Reshaping a nanobody against ribosomal protein bS20

A lysine sits on a helix of the small ribosomal subunit protein bS20 from the Parcubacteria group, among leucines, threonines and aspartates. That surface is our target, and the binder is a nanobody. Every structure here is predicted, and every outcome is computed from those structures rather than measured.

The target sequence: MANTSSAKKAERAARRRRVFNTRRKKTAKDTLKDISKLIQGKSADKAKTLLPTVQKALDKAVKGGVLKANAAARIKSRIAKRIRAIAG

The starting nanobody: QVQLQESGGGLVQAGGSLRLSCAVSGSVSKIIVTDWYRQAPGKQRELVASLLSRGVTYYADSVKGRFTITRDNAKNTVYLQMNSLKPEDTAVYYCHADLHLREYPGRLYSYWGQGTQVTVSS

In silico complex, binder last:
Amino acid sequence: MANTSSAKKAERAARRRRVFNTRRKKTAKDTLKDISKLIQGKSADKAKTLLPTVQKALDKAVKGGVLKANAAARIKSRIAKRIRAIAG
Amino acid sequence: QVQLQESGGGLVQAGGSLRLSCAVSGSVSKIIVTDWYRQAPGKQRELVASLLSRGVTYYADSVKGRFTITRDNAKNTVYLQMNSLKPEDTAVYYCHADLHLREYPGRLYSYWGQGTQVTVSS
């Protein structure tokens, strides 16, 4: 059954999805590290500038199933609070 | 073993331009974030521009539209193009970088240059 034409097509699609999801997970992790360093340095303007990129990466990770929607929402909320706390 | 060396500072008339360079040398494996700061006499050091992850740039409001940060990865050199200079841009400009060393991969280190003086006369 794994060798049928439909099964082989499904397997190729699943492999492509795994590659994209690995990249999405890495992108979300890396952008979170970057914005966290900006927040630690009290650089509200840099953090605000990077925030849309972080949000996009989190949203793509949710869409790809590598991050749950409620986890992404919690992360976004915490980042927004941290930026507000260092903003004038 | 890592050194950031600024160059390109000097005296310029208001309305003029300068290009600062920051050469990164030593046992660097990867540059993560690069920044330009400036400090005028009697004032706190302030962030002027950053080259963030994924090509995202930041500029302080006071320099937006006049300053441009770029990097030449082949030369490990960061540039700050400063146009339409004003007397209030007078300061010592410092290069700063967050980076990974070749001998301690994965650990993040911060380095500062010694600064280059920019003086803008009326």

Numbering runs sequentially along each chain, without an antibody scheme. Initially, the lysine, target K46, forms a salt bridge with binder D35 and touches binder L47 and S50. The nanobody's CDR2 loop makes the remaining contacts: L52 with target L38, S53 with D34, V56 with T49 and L50, and Y58 with D45 and T49. Each step alters the running best and is compared with it.

1. What does T57I do to CDR2, where the threonine only grazes target T49? Predicted affinity is higher, and the change joins the running best. The isoleucine hardly reaches T49 either, so the contacts leave the gain unexplained.

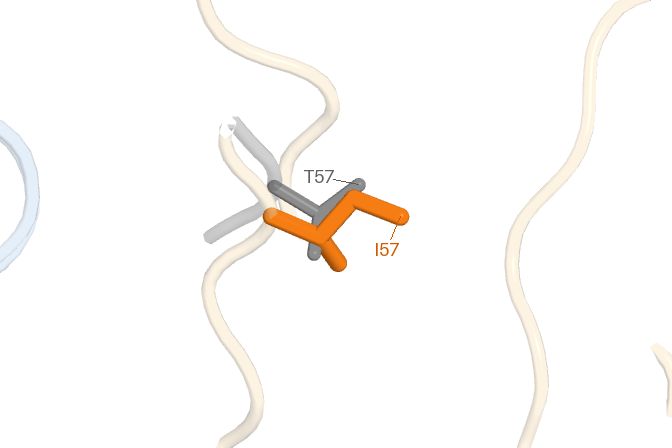
T57I, with no target residue near enough to draw; close-ups show old side chains in gray, new ones in orange and target residues in blue. Throughout, dashed lines are the polar contacts of just the one model drawn; some don't hold up in repeat predictions, and the text doesn't count them.

2. Can S50N replace the CDR2 serine that rests against target K46? Predicted affinity is much lower, and the change is dropped. No reliable bound arrangement emerges. Asparagine is polar like serine but larger, so space may be the problem.

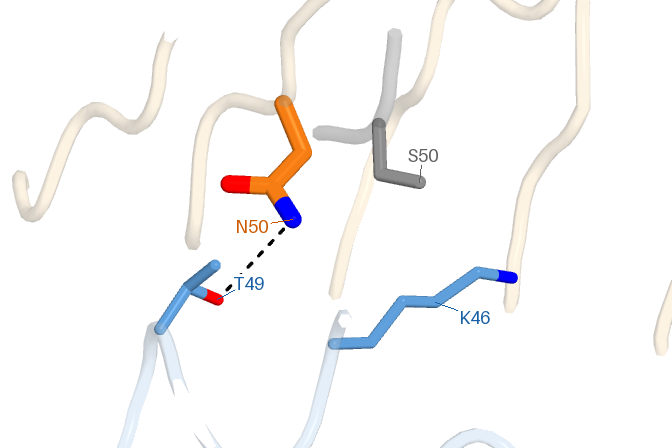
S50N beside target K46 and T49.

3. How about L52K, at a CDR2 leucine now lying against target K46 and T49? The result is far lower predicted affinity, so leucine stays. The variant has no dependable placement, plausibly because it trades a hydrophobic contact for a positive charge near the target's lysine.

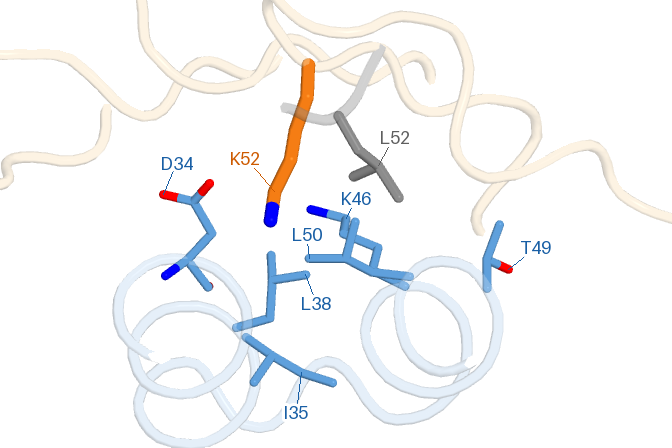
L52K laid onto the earlier pose, near target L38, K46, T49 and L50.

4. What follows from R54S, which shortens a CDR2 arginine touching target T31? Predicted affinity rises, making this the running best. The serine nestles against target D30 and T31, hydrogen-bonds to T31 and makes a backbone hydrogen bond with D34. The whole pose shifts: binder I32 gains target D34, K37 and L38, while binder L47, S50 and L52 leave K46. A small hydroxyl side chain probably lets the loop settle closer to this helix.

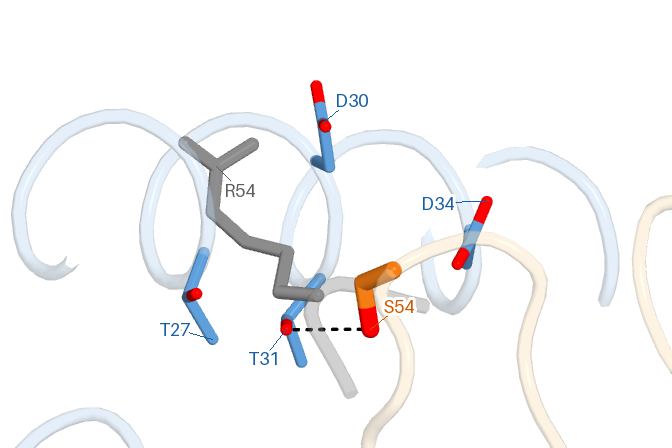
R54S with the old binder laid onto the new pose, beside target T27, D30, T31 and D34.

5. Next is L52W+S53N: what happens when the leucine now touching target D34 and the serine hydrogen-bonded to it both grow? The pair has much lower predicted affinity and is discarded. Tryptophan reaches target D34, I35, L38 and L50, but asparagine only brushes D34, and binder I32 loses L38. The lost hydrogen bonds may outweigh the added packing, though either change could be responsible.

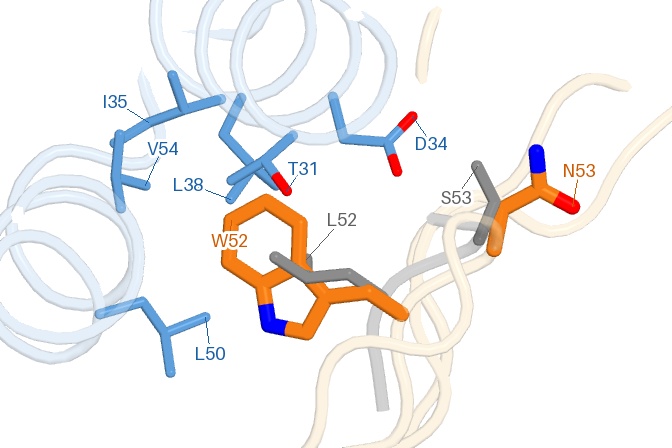
L52W+S53N among target T31, D34, I35, L38 and L50.

6. How does I32L+S53D fare, altering the CDR1 isoleucine on target D34, K37 and L38 along with the serine bonded to D34? Predicted affinity falls steeply, and neither change is kept. Leucine retains the isoleucine's partners, but the new aspartate puts negative charge beside target D34, and binder K30 approaches target K37. Repulsion is a likely cause, although the changes are not separated.

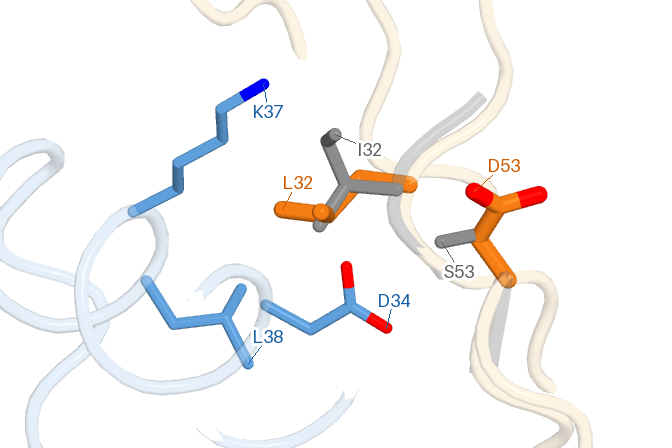
I32L+S53D beside target D34, K37 and L38.

7. What does Y58N do to the CDR2 contact with target T49 and L50? Predicted affinity is about the same, and the running best keeps its tyrosine. Asparagine touches L50 and hydrogen-bonds to target T53, while binder H100 loses a hydrogen bond to target K37. Gains and losses may cancel, and an aromatic ring seems optional here.

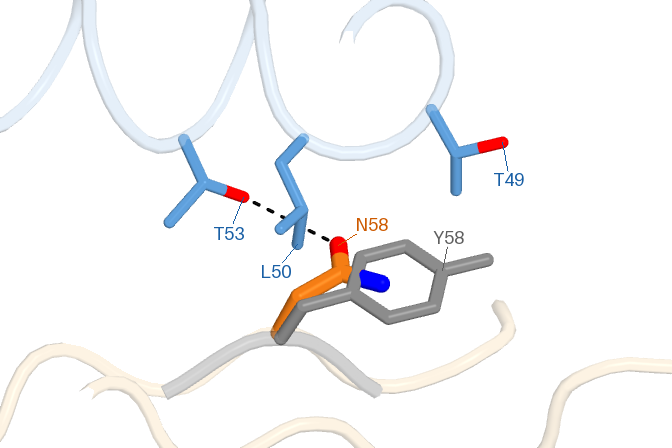
Y58N near target T49, L50 and T53.

8. And S50F, where the serine now just skims target L50? Much lower predicted affinity rules it out. The ring meets target T49, but binder I32 loses target D34 and L38, and binder S53 loses its backbone hydrogen bond to D34. As with asparagine, extra bulk at this position seems to disturb the fit.

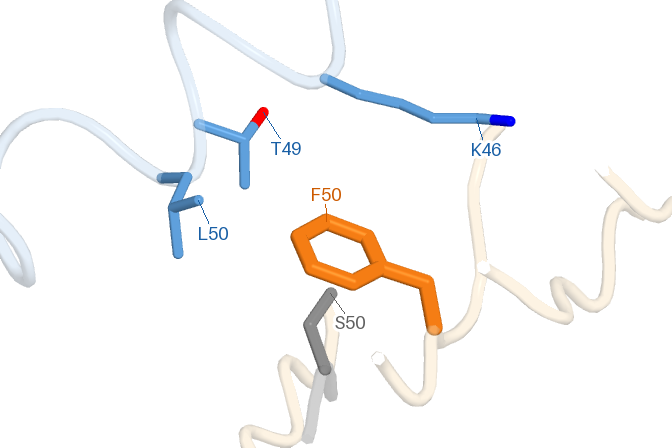
S50F near target K46, T49 and L50.

9. What comes of L52W+L108D, replacing the leucine on target D34 and a CDR3 leucine on target L38 and G41? Predicted affinity is far lower, and both leucines remain. The complex cannot be modelled with confidence. Aspartate is a poor chemical match for L38, but tryptophan also featured in step 5's loss, so the blame cannot be assigned.

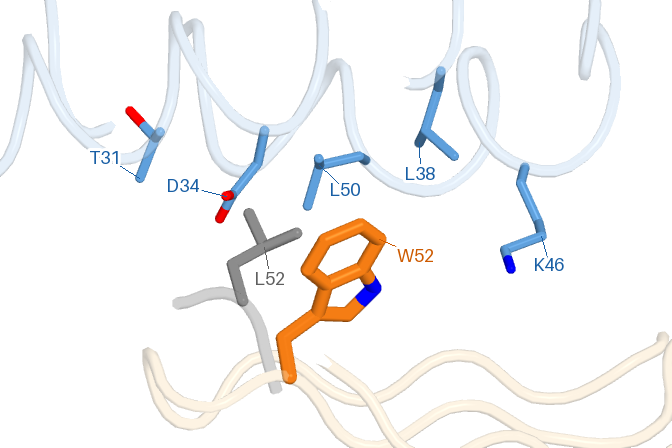
L52W near target T31, D34, L38, K46 and L50.

10. Consider V33P+S54D: how does it affect a CDR1 valine at the fringe of target L38 and K46, and the serine set against D30, T31 and D34? This variant is set aside with sharply lower predicted affinity. Its binding position is uncertain. Proline could distort the backbone, and aspartate could crowd or repel the target's aspartates; either might suffice.

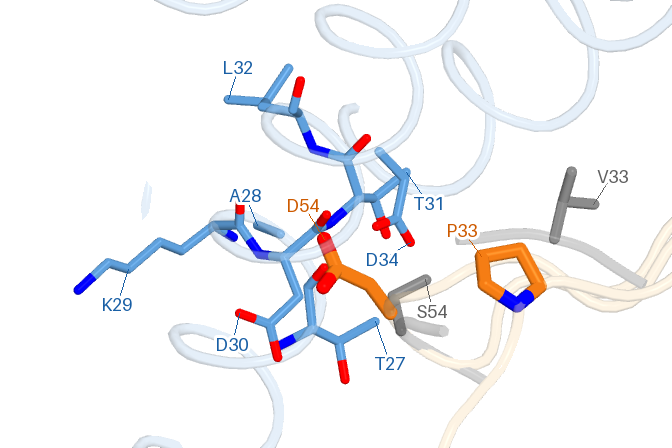
V33P+S54D laid onto the earlier pose, near target D30, T31 and D34.

11. Does L52I, swapping the leucine on target D34 for its isomer, make a difference? It does: predicted affinity is much lower, so leucine is retained. Isoleucine touches target D34 and L50, yet binder S53 loses its backbone hydrogen bond and binder I32 loses target L38. Branching nearer the backbone may nudge the loop, suggesting that shape matters as well as hydrophobicity.

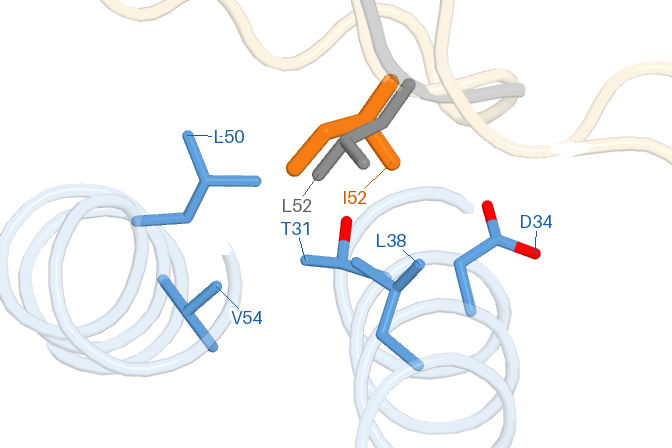
L52I among target T31, D34, L38 and L50.

12. What about S54K, at the serine that touches target D30 and hydrogen-bonds with T31 and D34? Predicted affinity drops a long way, and serine stays. No trustworthy pose is found, despite the nearby acids that could attract lysine. Together with the earlier arginine, this suggests that long side chains fit poorly here.

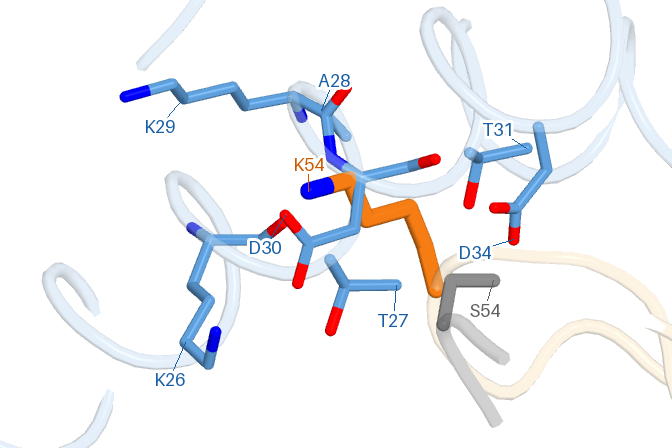
S54K laid onto the earlier pose, near target T27, D30, T31 and D34.

13. Where does L52E lead, putting an acid in place of the leucine against target D34? It leads to far lower predicted affinity and is not adopted. The modelled placement is unreliable. Glutamate probably repels D34 and, like the other replacements here, lacks leucine's shape.

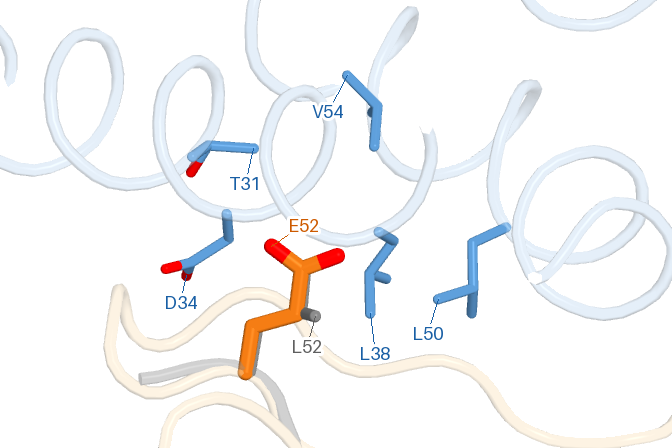
L52E laid onto the earlier pose, near target D34, L38 and L50.

14. How does D98E play out, lengthening a CDR3 aspartate that touches target L38 and forms a salt bridge with K46? Predicted affinity is essentially unchanged, and the running best stands. Glutamate keeps both interactions and adds a hydrogen bond to target S43. That bond may be worth little where water can compete for it.

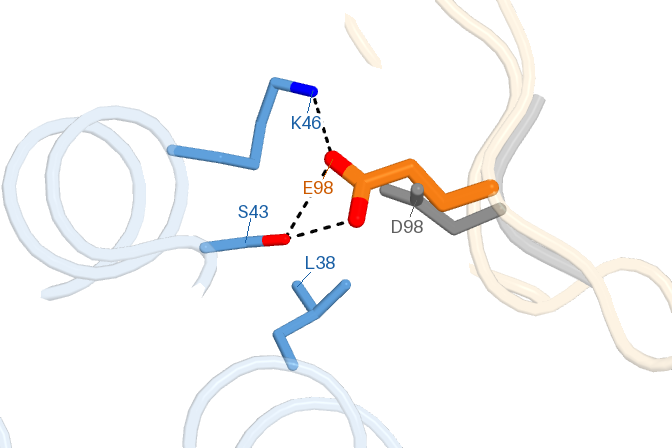
D98E beside target L38, S43 and K46.

15. What is the effect of I32F on the residue spanning target D34, K37 and L38? Predicted affinity holds about level, so isoleucine carries on. Phenylalanine retains only K37, and binder H100 loses its hydrogen bond to that lysine. The contacts do not explain why this costs so little.

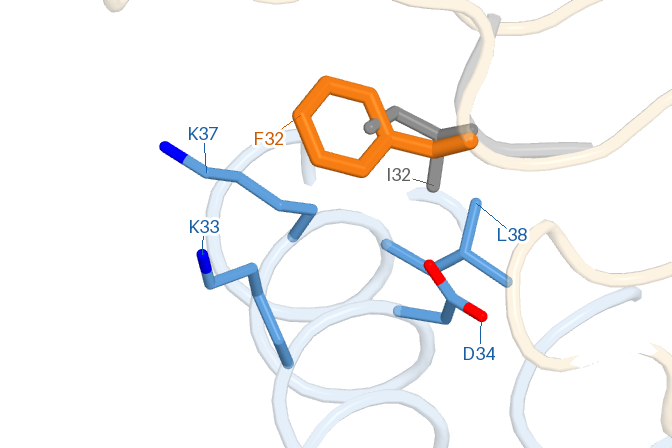
I32F beside target K33, D34, K37 and L38.

16. What does Y58K+D98H bring, replacing the tyrosine on target T49 and L50 and the aspartate that touches L38 and pairs with K46? Predicted affinity is higher, and both changes are kept. Lysine lies along target T49, L50 and T53, while histidine rests on L38 and K46 without the salt bridge. Binder S50 gains a hydrogen bond to K46, and binder V33 and L52 gain contact with target K46 and L50 respectively, although binder H100 loses its bond to K37. Better packing around these residues may explain the gain, but neither change is tested alone.

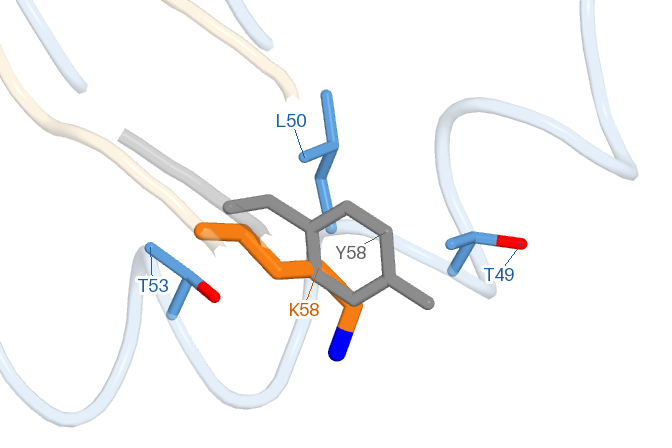
Y58K beside target T49, L50 and T53.

The overall best carries R54S+T57I+Y58K+D98H. Its interface is confidently modelled, and its predicted affinity is far higher than the starting nanobody's.

The final sequence: QVQLQESGGGLVQAGGSLRLSCAVSGSVSKIIVTDWYRQAPGKQRELVASLLSSGVIKYADSVKGRFTITRDNAKNTVYLQMNSLKPEDTAVYYCHAHLHLREYPGRLYSYWGQGTQVTVSS

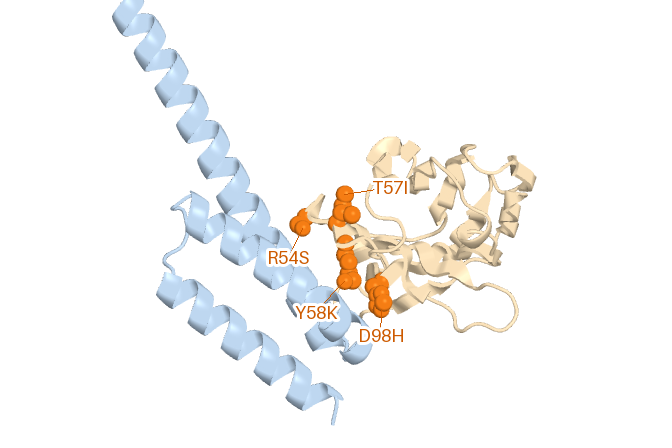
The final complex, with the target in pale blue, the binder in pale orange and side chains that differ from the start as orange spheres.

So what does this target want? The predictions favor small hydroxyl side chains facing target D30, T31 and D34, supplied by the hydrogen-bonding binder residues S53 and S54. Beside them, they favor leucine specifically at binder position 52, against target D34 and L50.

Target L38 is covered by binder I32, V33, H98 and L108, a largely hydrophobic set. Target K46 takes a salt bridge from binder D35 and a hydrogen bond from a small S50. There is more latitude at binder positions 32, 58 and 98: position 32 accepts an aromatic ring, 58 accepts polar side chains reaching target T53, and 98 need not be acidic. Isoleucine is favored over threonine at 57 despite little contact.

The predictions argue against extra bulk at binder position 50, long side chains at 54, acids facing target D34, and changes that disrupt the hydrogen bonds of binder S53.